# Side-chain changes in a minibinder against a DUF7793 protein

The target is a DUF7793 domain-containing protein from Flavobacteriaceae.

Target sequence: MFEGKYGTYWIDSGILHMVYKENIIIDLKIAKKITSDRLLFQKAKEYPVFCDLSAVVDSTSMARRYFAAQGTTLMSAIAIYAGSPVAISHAEFYMRTLMHKIPTAFFTQKYQALKFLKDYCK

Starting binder sequence: NKPKVTMPEKKDVLKLVVRKGGPEDALEEYQYIRQNYDLSPEERKELRAYAMRLLAPFGFPDSEYDQ

In silico complex, binder last:
Amino acid sequence: MFEGKYGTYWIDSGILHMVYKENIIIDLKIAKKITSDRLLFQKAKEYPVFCDLSAVVDSTSMARRYFAAQGTTLMSAIAIYAGSPVAISHAEFYMRTLMHKIPTAFFTQKYQALKFLKDYCK
Amino acid sequence: NKPKVTMPEKKDVLKLVVRKGGPEDALEEYQYIRQNYDLSPEERKELRAYAMRLLAPFGFPDSEYDQ
């Protein structure tokens, strides 16, 4: 487990988990730091990623564009999880940005997100 | 409670960032690592030398490597 400045990362059963800190608003500078911490935590190895967006309040358009481009580095797939109605709305915005780069799916149930990601474990 | 990331792993991340994000992103990554991860004085010198060699074609001032 790694507690970064903006969130917590761990690997379980070949899946990288990412949970953001509460009440975060993600701009481009923060998106780059989140990505840097993930790449270092992954130790330059590729993983399917479980991303819990429940704590994210908002993000800028430049941050979303960054996540869809350089921010997909070393992700074999991404499952976006949001467990609340407000978080669901934000997750749908992220989905539209990510879909064109890697296998991407959105879930409101954690078990289904993890089941999706198991197809991408090596 | 931070993960241990070896010097070769840090160097591998810098190489990936050059390829995927370009030289400005890689300089920022180098600066982020030196500011946010524990490095011995010897490791700081090693990472700086590696970053300067990796990014030499792109012409950043030496002062950028001391940020």

Every structure and binding effect described here is computed, and none has been measured.

## Glutamate 9 to glutamine

Would changing the binder's glutamate 9 to glutamine give better or worse predicted binding than the starting design? Far worse. Glu9, in the binder's first helix, rests against target Lys43, whereas the glutamine variant cannot be placed reliably on the target. Glutamine is similar in size but neutral, which suggests that a negative charge matters beside this lysine. The starting design remains the parent sequence, the best so far, on which the next round builds.

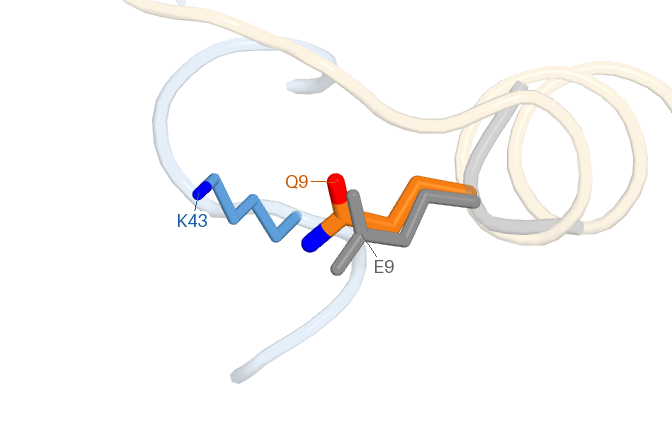
Glutamate 9 (gray) to glutamine (orange) beside target Lys43 (blue), with the variant superimposed on the parent's pose. In every panel, a dashed line is a polar contact in that particular model; the discussion ignores those that don't recur across predictions.

## Alanine 49 to aspartate

Is predicted binding enhanced by changing alanine 49 to aspartate? No, it is essentially unaltered. This position in the binder's third helix makes no lasting contact with the target as either residue, which probably explains why the added charge is tolerated. Alanine stays.

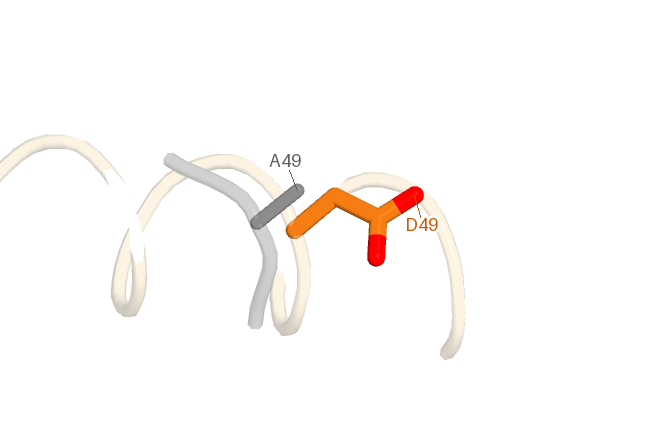
Alanine 49 to aspartate, with no target residue near enough to show.

## Isoleucine 33 to leucine

Would isoleucine 33 to leucine be a gain or a loss for modelled binding? A loss. Ile33, in the binder's second helix, lies against target Leu40, and with leucine the binder's placement becomes uncertain. The two side chains match in size and are both hydrophobic, so the fit seems to depend on where they branch. The change is dropped.

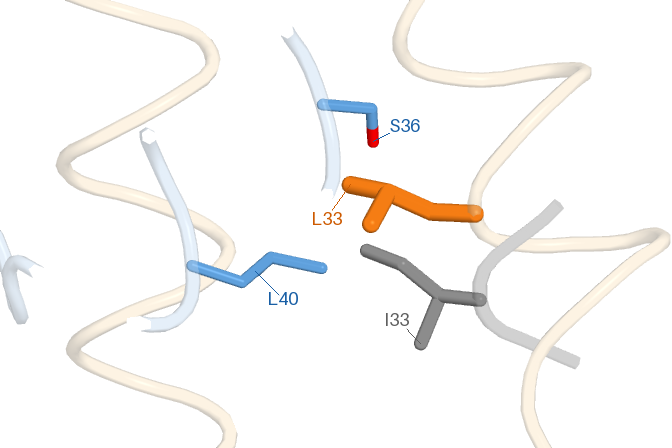
Isoleucine 33 to leucine, near target Ser36 and Leu40.

## Valine 13 to isoleucine

Does valine 13 to isoleucine raise predicted binding? It doesn't; it lowers it. Val13, in the binder's first helix, nestles against target Leu39 and Leu40, but the variant yields no dependable complex. Isoleucine adds just one carbon, hinting that there is little spare room beside these leucines. Valine is retained.

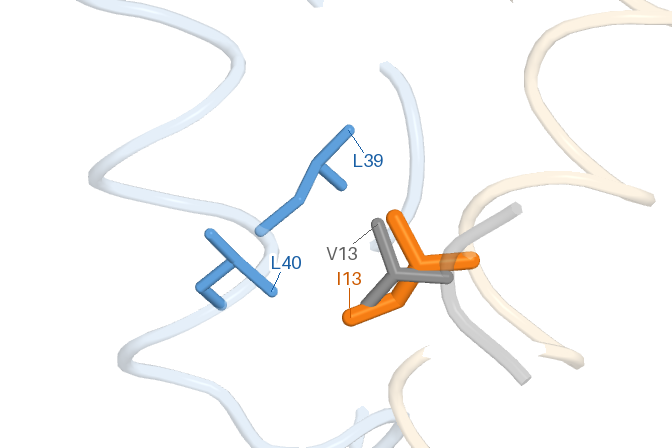
Valine 13 to isoleucine, beside target Leu39 and Leu40.

## Lysine 10 to methionine

Should the lysine 10 to methionine variant be expected to bind better or worse than the parent sequence? Neither; about the same. Both side chains only graze target Leu40 from the binder's first helix, apparently too lightly for a hydrophobic replacement to pay off. Lysine remains.

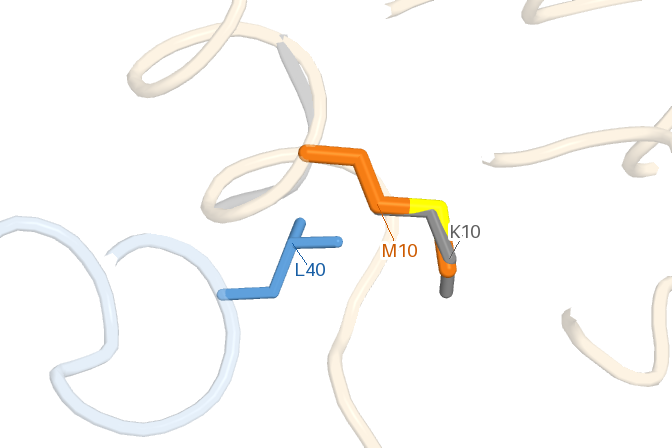
Lysine 10 to methionine, with target Leu40.

## Leucine 16 to threonine

Is computed binding enhanced by leucine 16 to threonine? Yes, greatly, and this variant becomes the parent sequence. Leu16, in the binder's first helix, touches target Leu74, while the smaller threonine meets both Leu74 and Ala44.

Elsewhere, binder Glu9 forms a salt bridge with target Lys43, and binder Pro3 trades target Phe41 for Asp37 and Leu40. A backbone hydrogen bond from binder Lys4 to target Lys43 is lost, as is a salt bridge from binder Asp25 to target Lys32. Removing bulk may let the helix settle into a better position.

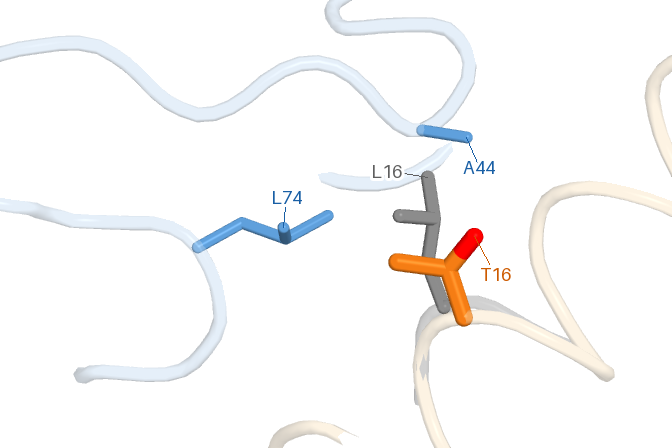
Leucine 16 to threonine near target Ala44 and Leu74, with the earlier binder superimposed on the variant's pose.

## Glutamate 9 to tryptophan

Would glutamate 9 to tryptophan be a gain or a loss for predicted binding? A large loss. Binder Glu9 now both leans on target Lys43 and pairs with its charge, and with tryptophan no convincing arrangement emerges. Bulk may contribute, but glutamine also fares badly, so the missing charge is the simplest shared explanation. Glutamate is kept.

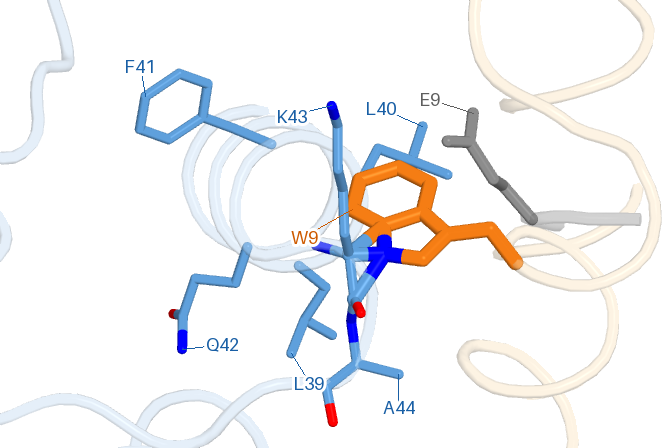
Glutamate 9 to tryptophan, with the target stretch from Leu39 to Ala44.

## Valine 13 to methionine

Does valine 13 to methionine raise modelled binding? It doesn't; it lowers it sharply. In this parent, binder Val13 sits among target Leu39, Leu40, Lys43 and Ala44. The methionine variant has no well-defined bound position, and although methionine is flexible, it is probably too long for the space. The parent sequence stands.

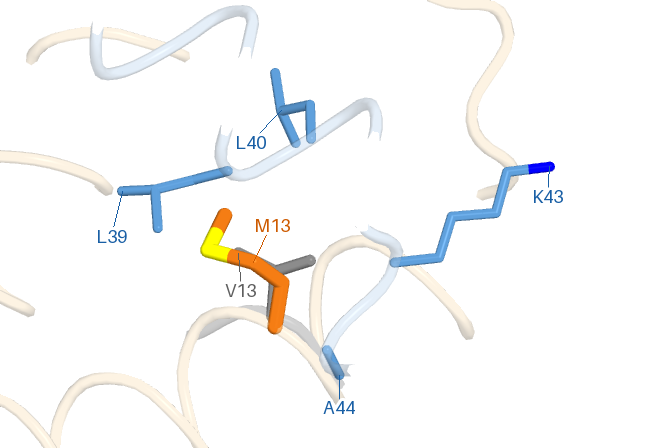
Valine 13 to methionine, among target Leu39, Leu40, Lys43 and Ala44.

## Asparagine 1 to arginine

Would asparagine 1 to arginine make predicted binding better or worse than that of the parent sequence? Worse. The binder's first residue brushes target Phe2, Glu3, Lys5 and Lys33, and arginine brushes all of these except Lys5. Among other shifts, binder Glu28 moves its packing from target Tyr66 to Lys32. Extra positive charge near lysines could be unfavorable, but such faint contacts do not clearly explain the result. Asparagine stays.

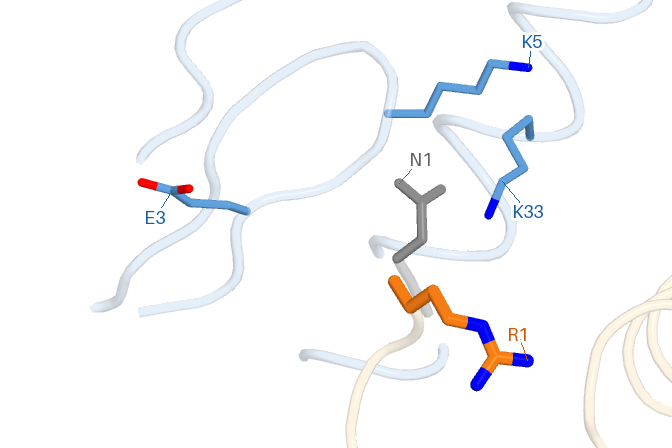
Asparagine 1 to arginine, near target Glu3, Lys5 and Lys33.

## Threonine 16 to alanine

Is predicted binding enhanced by threonine 16 to alanine? Yes, by a wide margin, and alanine enters the parent sequence. It keeps threonine's contacts with target Ala44 and Leu74, while binder Pro3, Val5 and Val17 pick up target Phe41, Lys43 and Thr73, respectively.

From leucine through threonine to alanine, each reduction in size helps, and threonine's hydroxyl appears dispensable. A lone methyl group plausibly lets the helix lie close enough for other side chains to engage.

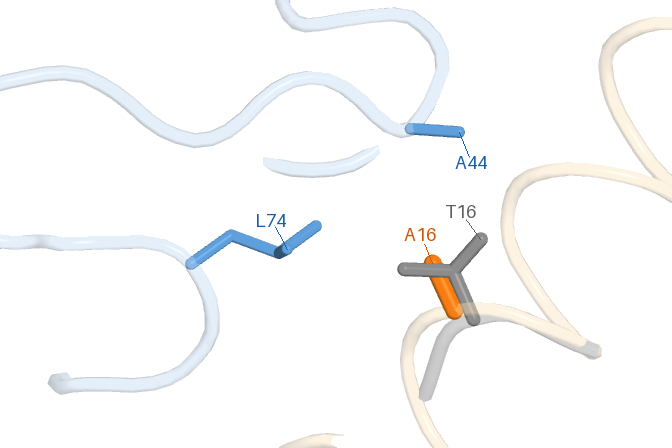
Threonine 16 to alanine, beside target Ala44 and Leu74.

## Valine 13 to isoleucine, with alanine at 16

With Ala16 in the binder, would valine 13 to isoleucine be a gain or a loss for computed binding? A heavy loss. Isoleucine still touches target Leu39 and Leu40 but exchanges Lys43 for Ala44. Binder Pro3 loses target Asp37, and binder Val5 loses target Lys43. New hydrogen bonds, from binder Lys20 to target Thr72 and from the binder's Lys4 backbone to target Lys43, evidently do not compensate. The extra carbon seems to nudge the binder out of its best fit, and valine is again retained.

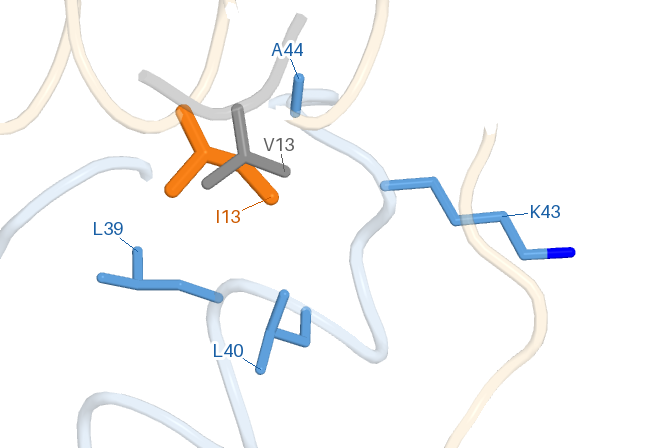
Valine 13 to isoleucine, among target Leu39, Leu40, Lys43 and Ala44.

## Valine 17 to isoleucine

Does valine 17 to isoleucine raise predicted binding? It doesn't; the prediction is flat. Either residue reaches target Leu39 and Thr73 from the binder's first helix. Some contacts elsewhere drop out, including the salt bridge from binder Glu9 to target Lys43, so that glutamate's value may not depend on one exact geometry. Position 17 seems to have room for a carbon that position 13 cannot accept, but the change is not carried forward.

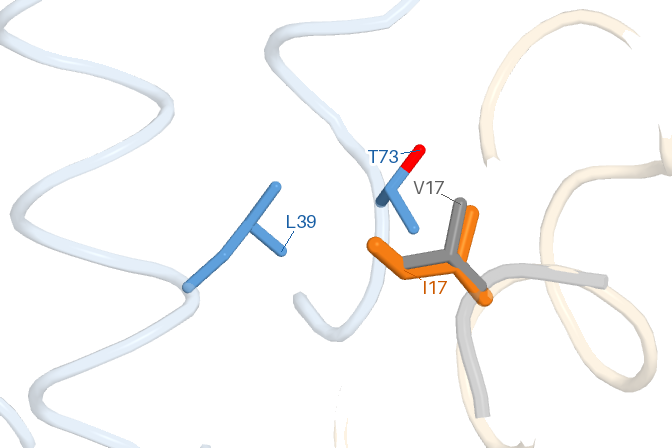
Valine 17 to isoleucine, beside target Leu39 and Thr73.

## Valine 17 to lysine

Is the valine 17 to lysine variant expected to bind better or worse than the parent sequence? Much worse. Where valine lies against target Leu39 and Thr73, lysine leaves the binder without a trustworthy placement. Since isoleucine is tolerated, the likely cost is putting a long, charged side chain into a largely nonpolar contact. The change is set aside.

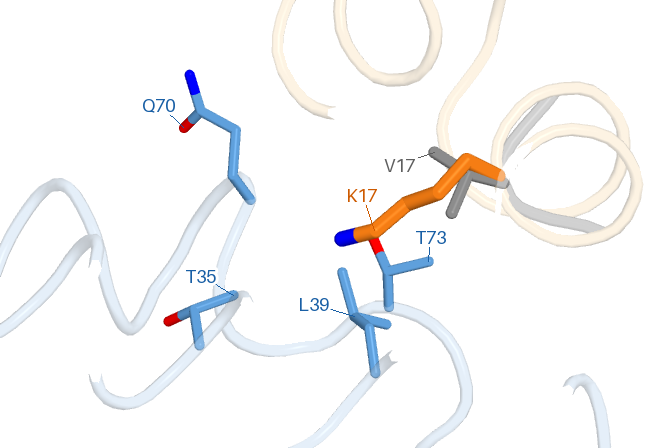
Valine 17 to lysine near target Thr35, Leu39, Gln70 and Thr73, with the variant superimposed on the parent's pose.

## Tyrosine 37 to valine

Is modelled binding enhanced by tyrosine 37 to valine? No, it is diminished. Tyr37, in the loop after the binder's second helix, reaches target Leu40, whereas valine holds no consistent contact. Valine is hydrophobic but probably too short to cover that leucine. Tyrosine remains.

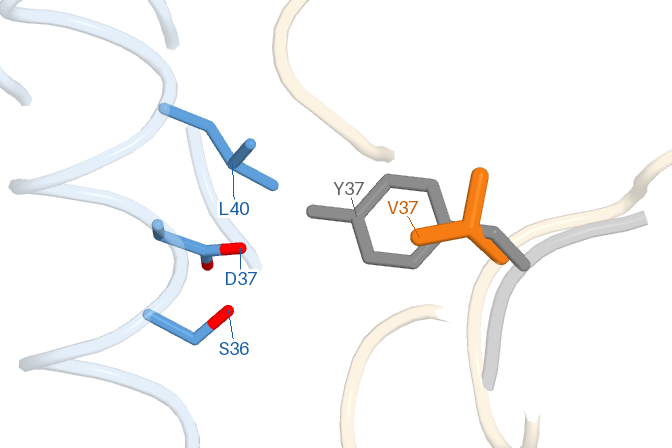
Tyrosine 37 to valine, near target Ser36, Asp37 and Leu40.

## Valine 5 to leucine

Would valine 5 to leucine be a gain or a loss for predicted binding? A loss. From the binder's opening loop, both residues touch target Leu40 and Lys43. Binder Tyr32 leaves target Lys32 but gains contact with Leu40 and hydrogen bonds to Lys33 and Asp37. These contacts do not account for the decline, and valine is kept.

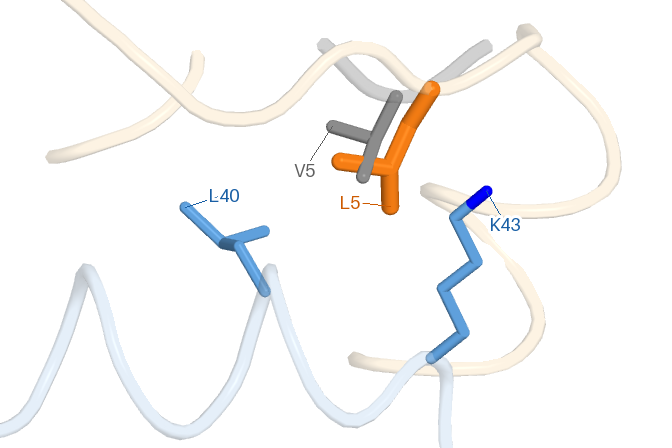
Valine 5 to leucine, beside target Leu40 and Lys43.

## Glutamate 29 to aspartate

Does glutamate 29 to aspartate raise computed binding? It doesn't; it lowers it greatly. Glu29, in the binder's second helix, both hydrogen-bonds to target Ser36 and lies against it. Aspartate keeps the bond but loses the packing, and among other shifts binder Pro3 parts from target Asp37 and Leu40. The charge is unchanged, so reach is the likely issue: a shorter side chain may hold the serine only by displacing the binder. Glutamate stays.

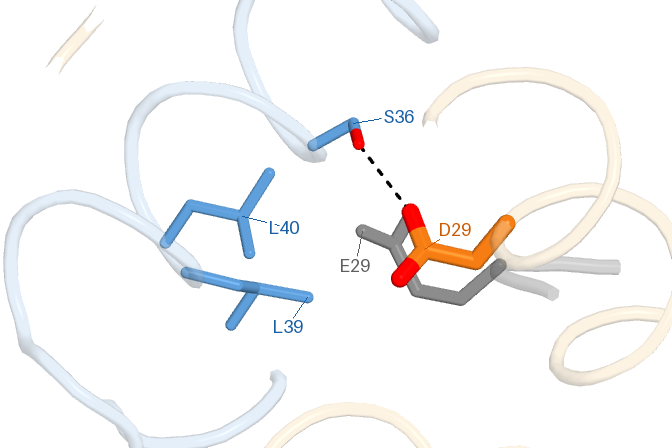
Glutamate 29 to aspartate, near target Ser36, Leu39 and Leu40.

## Alanine 16 to phenylalanine

Would alanine 16 to phenylalanine give better or worse predicted binding than the parent sequence? Far worse. Alanine fits against target Ala44 and Leu74, but with the aromatic ring no credible complex is found. This agrees with the size trend at position 16 and suggests that a bulky group props the surfaces apart. Alanine is retained.

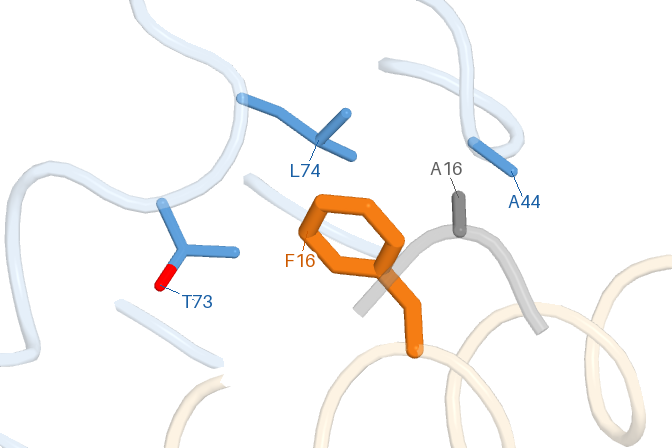
Alanine 16 to phenylalanine, near target Ala44, Thr73 and Leu74.

## Tyrosine 37 to phenylalanine

Is predicted binding enhanced by tyrosine 37 to phenylalanine? No, it is essentially unaltered. Both rings rest on target Leu40. Taken with the loss on changing to valine, this implies that the ring does the work and the hydroxyl adds little. The parent sequence keeps tyrosine.

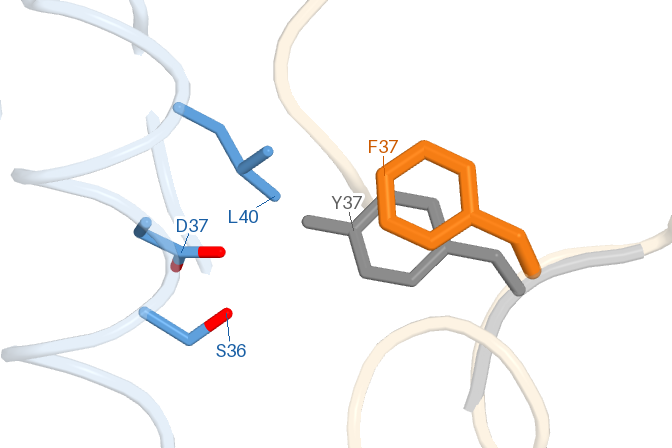
Tyrosine 37 to phenylalanine, near target Ser36, Asp37 and Leu40.

## Aspartate 25 to leucine

Would aspartate 25 to leucine be a gain or a loss for modelled binding? A gain, and the change is adopted. Asp25, in the binder's second helix, touches target Gln70 and no longer has its original salt bridge to target Lys32. Leucine meets both Gln70 and Thr73 of the target.

Binder Glu29 also gains target Leu39 and Leu40, and binder Tyr32 hydrogen-bonds to target Asp37. In exchange, binder Val17 leaves target Thr73, and hydrogen bonds to target Lys33 and Tyr66 disappear. A nonpolar side chain probably suits this spot because an unpaired charge is costly to shield from water.

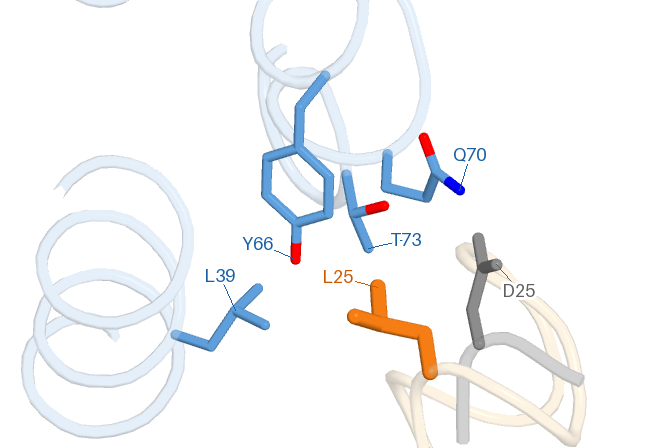
Aspartate 25 to leucine, among target Leu39, Tyr66, Gln70 and Thr73.

## What this target wants from a binder

The best design overall carries leucine 16 to alanine and aspartate 25 to leucine, and is predicted to bind far better than the start.

Final binder sequence: NKPKVTMPEKKDVLKAVVRKGGPELALEEYQYIRQNYDLSPEERKELRAYAMRLLAPFGFPDSEYDQ

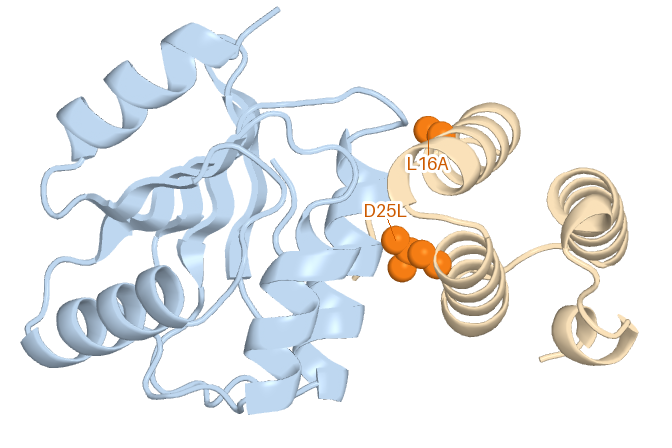
The final complex, with the target pale blue, the binder pale orange and the changed side chains, Ala16 and Leu25, as orange spheres.

The predictions favor a closely fitted hydrophobic cover over target Leu39 and Leu40. On the binder, that means valine at 5 and 13, isoleucine at 33, valine or isoleucine at 17 and an aromatic ring at 37, joined by Pro3 and Tyr32, which are not varied here. Alongside, they favor a very small residue at binder position 16, facing target Ala44 and Leu74, and leucine at 25, facing target Gln70 and Thr73. Glutamate is preferred at binder position 9, apparently for its charge near target Lys43, and at 29, apparently for its reach to target Ser36.

The changes to avoid in the binder are added bulk at 13 or 16, a neutral residue at 9, lysine at 17, arginine at 1 and short side chains at 29 or 37. Even a conservative leucine at 5 or 33 lowers predicted binding, so this surface seems to reward shape as well as hydrophobicity.